A helical surface on the STAS/SEC14 domain-containing protein from Hymenobacter poses a mixed chemical problem. Aromatic and other nonpolar side chains lie close to aspartates and arginines, so a binder has to cover greasy surface while accommodating charges that are costly to remove from water.

The target sequence: MMPLLYFENAMGRVLEHPNGYALIRYHAGKRTLADVQDLLTNLGRLLQKRGWFKLLSDQRLLSPLSEEEQALILDYWQARQFMFGATVGAVLLANNHNTRLSFARVREQAHGSLRYHQFDSELAADVWLRQLER

The starting binder, a nanobody of 119 residues: QVQLVESGGGLVQAGGTLKLSCAASGSTSSINLYAWYRQAPGKQRELVASIASNGKTAYADSVKGRFTISKDNAENTLYLRMNSLKPEDTAVYYCKAFSFPDGRLSTYWGQGTQVTVSS

Backbone model:
Amino acid sequence: MMPLLYFENAMGRVLEHPNGYALIRYHAGKRTLADVQDLLTNLGRLLQKRGWFKLLSDQRLLSPLSEEEQALILDYWQARQFMFGATVGAVLLANNHNTRLSFARVREQAHGSLRYHQFDSELAADVWLRQLER
Amino acid sequence: QVQLVESGGGLVQAGGTLKLSCAASGSTSSINLYAWYRQAPGKQRELVASIASNGKTAYADSVKGRFTISKDNAENTLYLRMNSLKPEDTAVYYCKAFSFPDGRLSTYWGQGTQVTVSS
């Protein structure tokens, strides 16, 4: 079955994956901080709606995160982890080097609130996600 | 909407104790999580301690066993009791609140209060 579109804006798409996880496909190009806020909000709503704790984050086209975007993402995952428990993510690494650096800064500051593993292929990420149990 | 005002900072000798307060006002019933952050000169702001509306707490490793976060719900006041203070605890301390109404995150910061620990 194909992933089902749940939400889309300038930052990317949030999809329901048939293998039981949320899928984010980031768009290239410009976005606003409100786009980041709305994408994260809808991701959280999907995870809550389905009772899911797993995420595939396709960052390959993602442009570098501004300091404001990094702070928002960090705040979101810290608050969410505290309220709802850990979300486990598989990440397809950004092609842009500066995007990889800016996301690494978020990861360092999260101190475990953002648990993820990096993969070179979506197939490998999917296999890994399907194996996880609470 | 939500206003946070810190107090209780000051100058203290190493090994000493301080208790920081954060008075919360406004739409405080929507707050899910309170936290203390700190920022030392030239460093990034870091999380120190958190307390959720259900009373669950968490601490940074660097302060575990020395600092205690608590909240007085009747007074809408968040506290950070800091024992066994060290010079490396010197920083501006900030109160922060997180609200998740309908799944949308809003955050609110206080103005900060200076803590200086002399050796």

All structures and binding outcomes here come from computed models rather than measurements. Numbering runs sequentially along each chain, not by an antibody convention. Each candidate is made from, and compared with, the best design so far, called the parent.

## S50P and L105M

Carrying S50P and L105M, the modelled complex appears about as stable as the parent's. Proline in CDR2 lies against target F82, as serine does. Methionine in CDR3 keeps leucine's contacts with target D75 and Y76 and the backbone hydrogen bond to Q37. Neither mutation is kept.

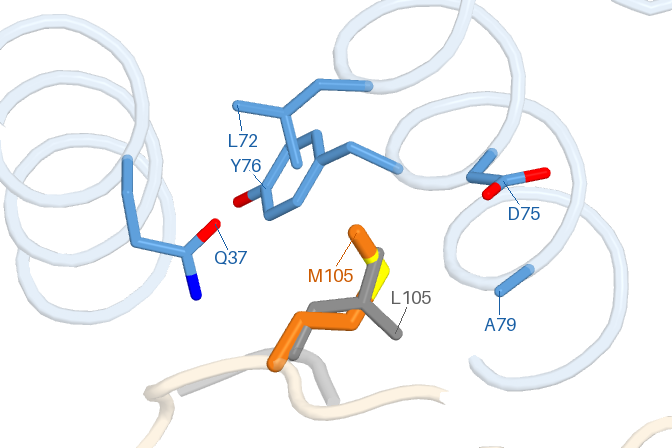
L105M, with the old side chain in gray, the new in orange, and target Q37, L72, D75, Y76 and A79 in blue. In every panel, a dashed line is a polar contact in that particular model; the text counts only contacts that most of the models share.

## K56R

For K56R, the prediction is little change in binding. Either long, positive side chain can rest on target F82 from CDR2, although binder A58 loses touch with that ring. The parent stands.

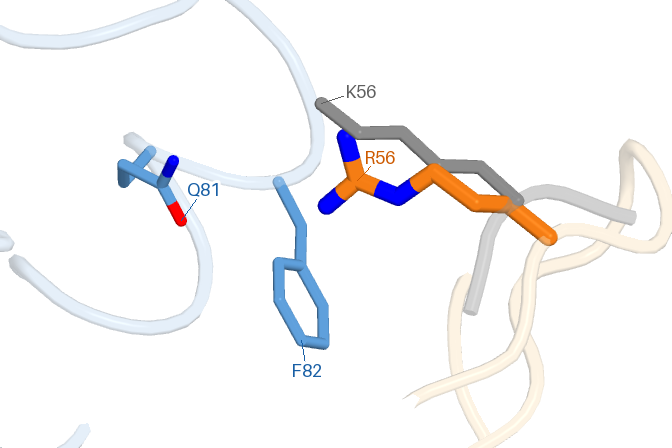
K56R beside target Q81 and F82.

## R104Y

Predicted engagement of the target by the R104Y variant is essentially unchanged. This CDR3 position gives up its salt bridge to target D38 but still meets Q37, suggesting that the charge pair is dispensable. Arginine stays.

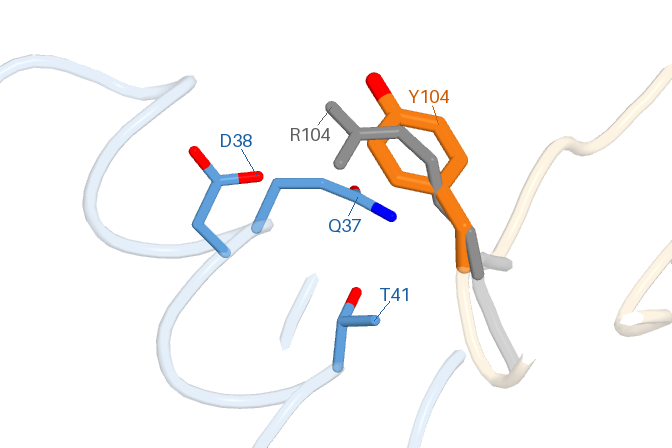
R104Y with target Q37, D38 and T41.

## F100P and D102R

With F100P and D102R, predicted affinity falls steeply. In the parent's CDR3, F100 nestles against target Y76, A79 and F84, while D102 pairs with target R45. The candidate cannot be placed reliably on the target. Proline may distort the loop and arginine may repel R45, but their effects cannot be separated.

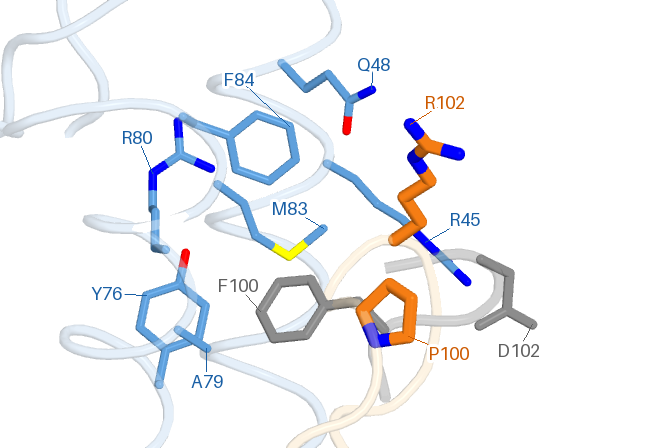
F100P and D102R near target R45, Y76, A79 and F84.

## F100E

Against the parent, the F100E variant is expected to bind far more weakly. No dependable bound arrangement emerges. Glutamate presumably pays heavily for bringing a charge to the largely nonpolar patch formed by target Y76, A79 and F84.

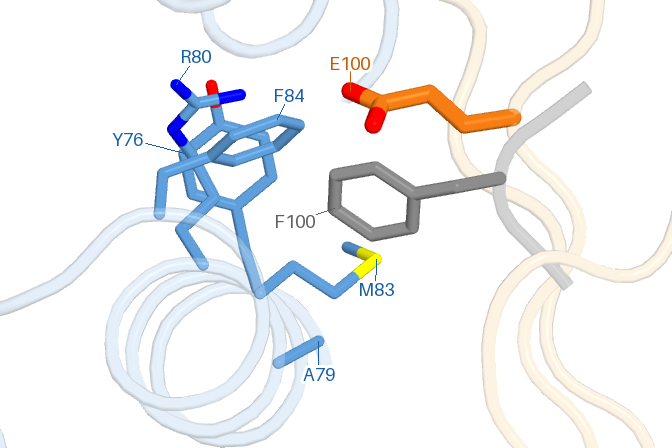
F100E among target Y76, A79, R80, M83 and F84.

## F98Y and T107S

With F98Y and T107S in CDR3, the computed complex looks less stable than the parent's. Tyrosine retains the ring's contacts with target D75 and A79, whereas serine only grazes D75, against which threonine fits closely. The cost could lie in the added hydroxyl, the missing methyl or both.

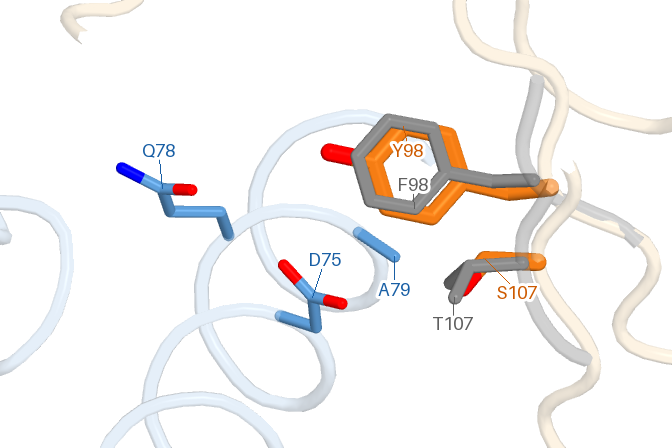
F98Y and T107S beside target D75, Q78 and A79.

## F98R

The forecast for F98R is worse binding. Arginine still meets target D75 and A79 and adds a salt bridge to D75. Although other contacts form, binder N32, L33 and Y37 lose their links to target M83, F82 and Q78, respectively. The new charge pair apparently cannot make up for losing a nonpolar ring.

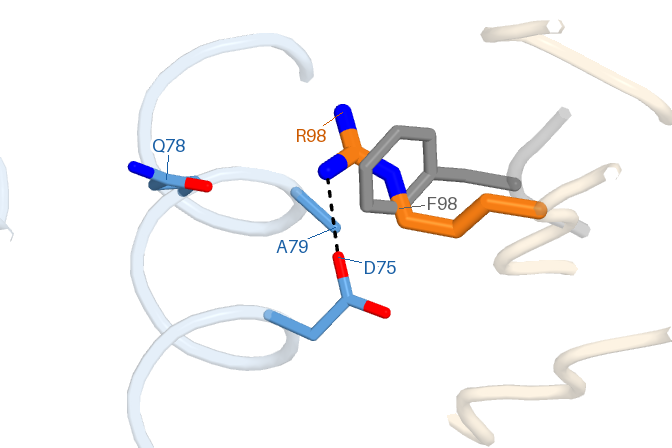
F98R facing target D75, Q78 and A79.

## F100Y and R104K

Modelled engagement wanes with F100Y and R104K. Tyrosine hydrogen-bonds to target Y76 and reaches R80 and M83, but leaves A79. Lysine loses the salt bridge to target D38 and merely brushes Q37 and T41. Since R104Y loses that bridge harmlessly, suspicion falls on the tyrosine, though it is not tested alone.

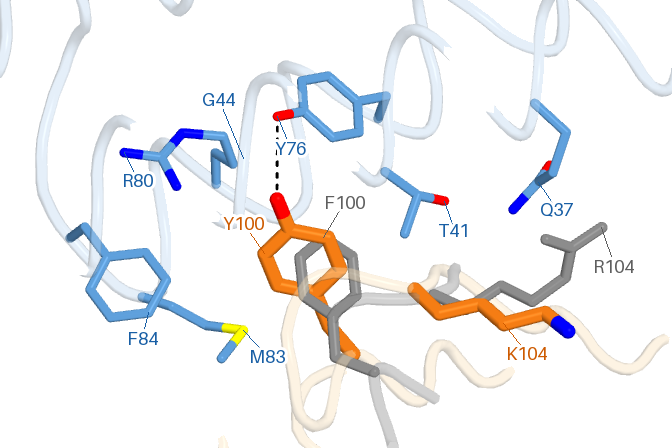
F100Y and R104K with target Q37, T41, Y76, R80, M83 and F84.

## N32R

For the N32R variant, predicted affinity stays level. This CDR1 residue leans on target M83 in either form, and the added charge finds no partner. The hydrogen bond from framework Y37 to target Q78 disappears without evident cost. Asparagine is retained.

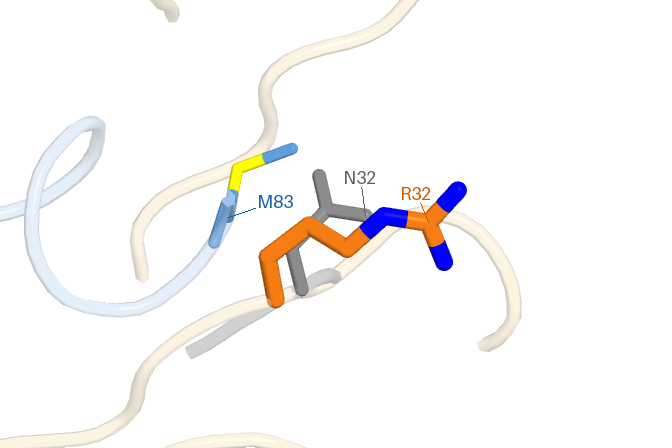
N32R next to target M83.

## T57E

The T57E variant and the parent are expected to bind about equally. Neither side chain makes a lasting target contact from this CDR2 position, so the new charge probably remains in water.

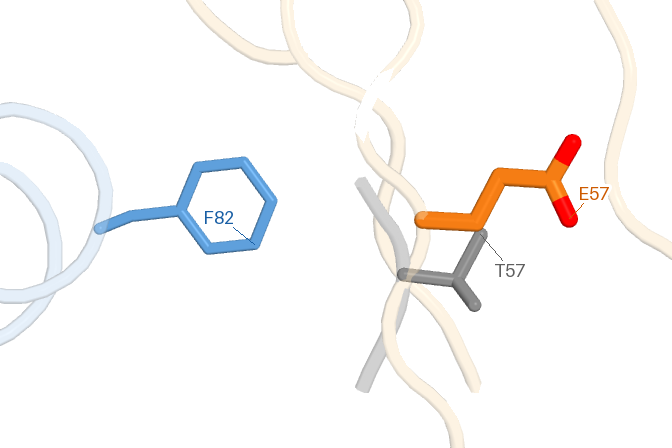
T57E shown with target F82.

## K96R and T107Y

Carrying K96R and T107Y in CDR3, the modelled complex appears less stable. Arginine preserves lysine's salt bridge to target D75, but tyrosine only skims L72 and D75 in place of threonine's closer fit. This echoes the T107S candidate, although both carry a second mutation that could be responsible.

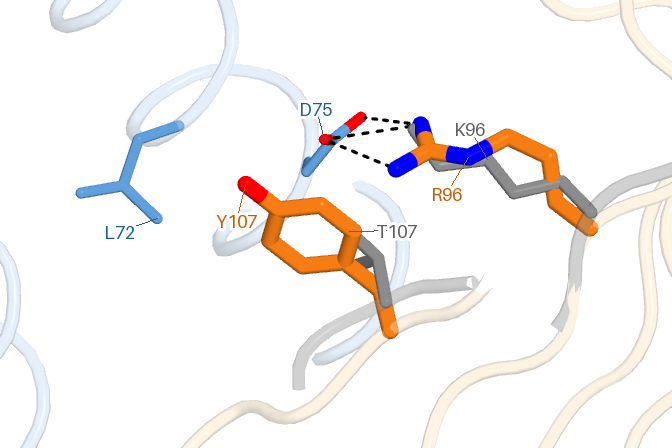
K96R and T107Y near target L72 and D75.

## T57I

In brief, T57I is predicted to leave binding unchanged. Isoleucine, like threonine and glutamate, forms no persistent contact with the target. The starting design is still the parent.

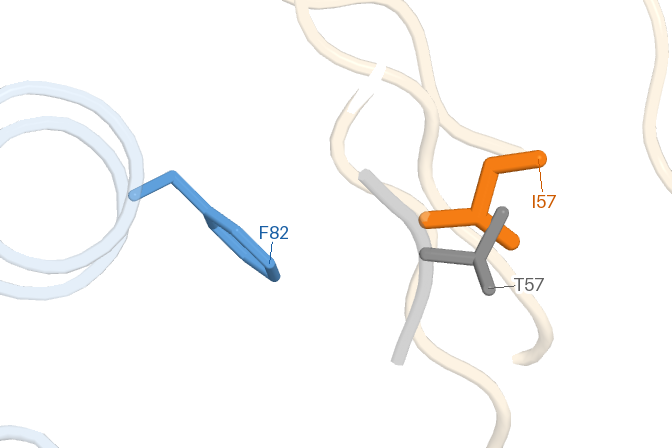
T57I shown with target F82.

## F100L

Predicted engagement intensifies with F100L, and this candidate becomes the parent. Leucine keeps the contact with target Y76 and exchanges A79 and F84 for R80 and M83. Elsewhere, binder S50 and A58 leave target F82, and binder Y37 loses its hydrogen bond. A compact, branched hydrocarbon seems to fit this patch better than a ring, while avoiding glutamate's charge and proline's backbone constraint.

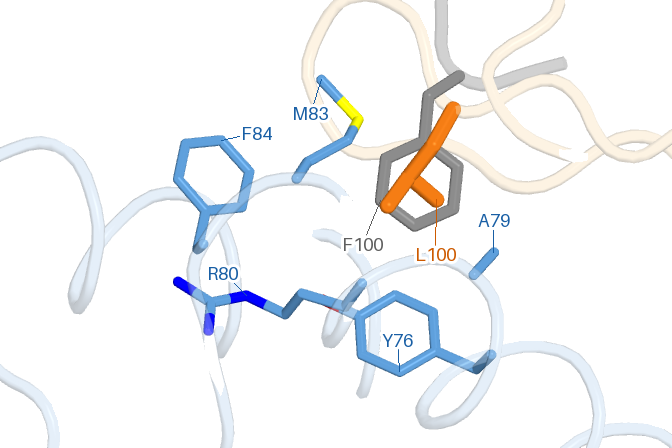
F100L among target Y76, A79, R80, M83 and F84.

## N32S and F98K

With N32S and F98K, computed affinity drops far below that of the new parent. Serine touches target A79 and M83 but lacks the hydrogen bond that asparagine now makes to the A79 backbone. Lysine leaves target A79 and pairs with D75, while binder K96 loses its own bridge to that aspartate. The two lysines may compete for one partner, though serine could share the blame.

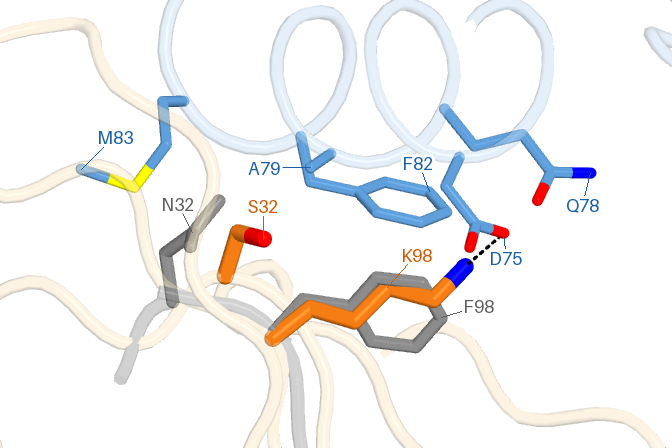
N32S and F98K with target D75, A79, F82 and M83.

## K56R alongside L100

The K56R variant is expected to bind much like the leucine-bearing parent. Arginine again takes over lysine's contact with target F82, and the parent is unchanged.

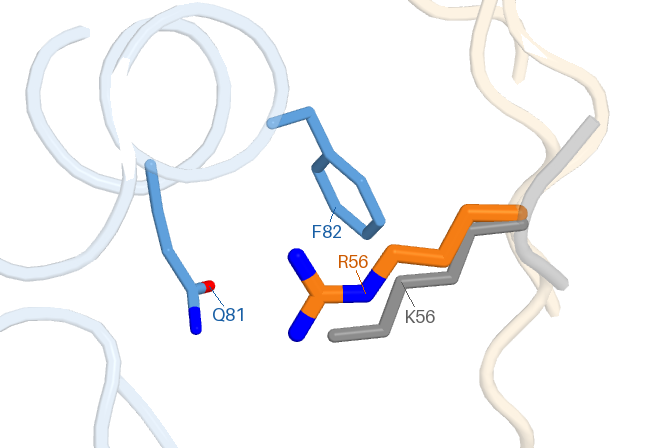
K56R near target Q81 and F82.

## L33K

Carrying L33K, the modelled complex appears far less stable. In this parent, the CDR1 leucine rests against target Q78 and F82. Lysine still reaches F82 and hydrogen-bonds to Q78, but binder F98 separates from target A79, and binder T107 from target D75. A charge here probably disturbs the surrounding packing more than one hydrogen bond can repay.

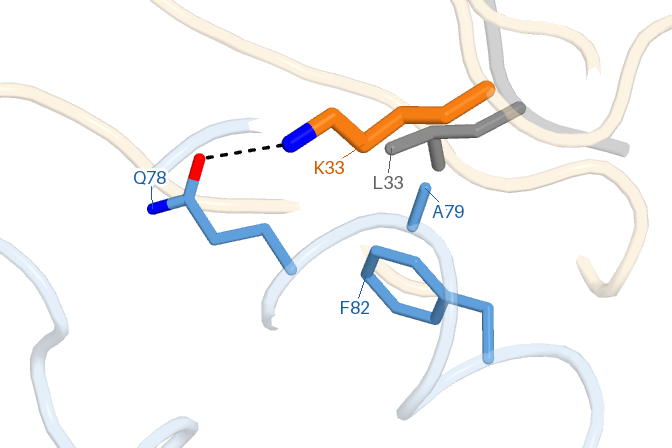
L33K facing target Q78, A79 and F82.

## K56R and G103N

The prediction for K56R with G103N is better binding, and both pass into the parent. Arginine maintains the contact with target F82. In CDR3, glycine scarcely reaches target T41 and Y76, whereas asparagine settles against G44 and R45 and hydrogen-bonds to Q48 and R80. Neighboring binder D102 also regains its salt bridge to target R45. Because K56R alone is neutral, the gain most plausibly comes from asparagine, whose amide can both donate and accept hydrogen bonds.

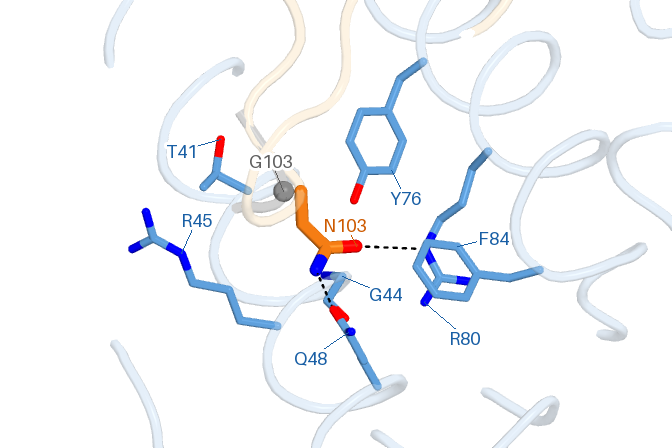
G103N among target T41, G44, R45, Q48, Y76 and R80.

## L33I and L105F

Computed engagement wanes sharply with L33I and L105F. Isoleucine adds target A79 and M83 to the existing F82 contact, and phenylalanine adds target L72 and a backbone hydrogen bond to T41. However, binder L100 loses target Y76 and R80, and binder N32 loses target M83. Either new shape may be prying established contacts apart, and neither is kept.

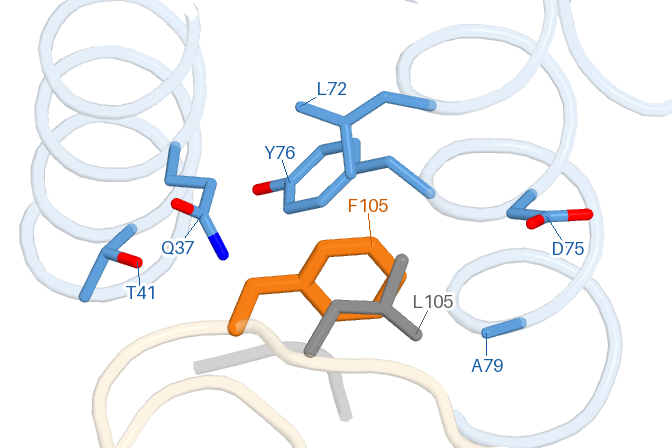
L105F with target Q37, T41, L72, D75 and Y76.

## The resulting interface

The best design carries K56R, F100L and G103N. Its interface is confidently modelled, and its predicted binding is far better than that of the starting nanobody.

Its sequence: QVQLVESGGGLVQAGGTLKLSCAASGSTSSINLYAWYRQAPGKQRELVASIASNGRTAYADSVKGRFTISKDNAENTLYLRMNSLKPEDTAVYYCKAFSLPDNRLSTYWGQGTQVTVSS

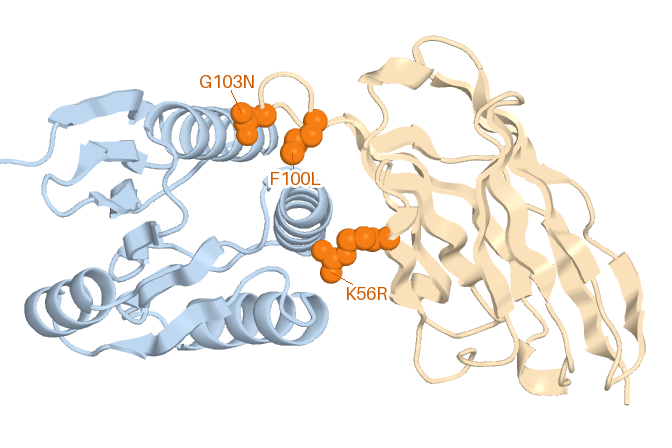
The whole final complex, with the target in pale blue, the binder in pale orange and the side chains changed by K56R, F100L and G103N as orange spheres.

The predictions favor a CDR3 that combines fitted nonpolar side chains with well-placed polar ones. On the binder, position 100 does best with leucine against target Y76, A79, R80 and M83, and position 98 with phenylalanine over target D75 and A79. Asparagine at binder position 103 appears to link target Q48 and R80. Binder K96 and D102 pair with target D75 and R45, while binder L105 and T107 add packing around D75, though none of these four is tested alone. Outside CDR3, leucine at position 33 suits target F82.

Binder positions 32, 56, 57 and 104 tolerate the single mutations tried. The predictions disfavor positive charge at binder positions 33 and 98 and negative charge at 100, and they caution against any new salt bridge, hydrogen bond or bulk that comes at the expense of existing packing.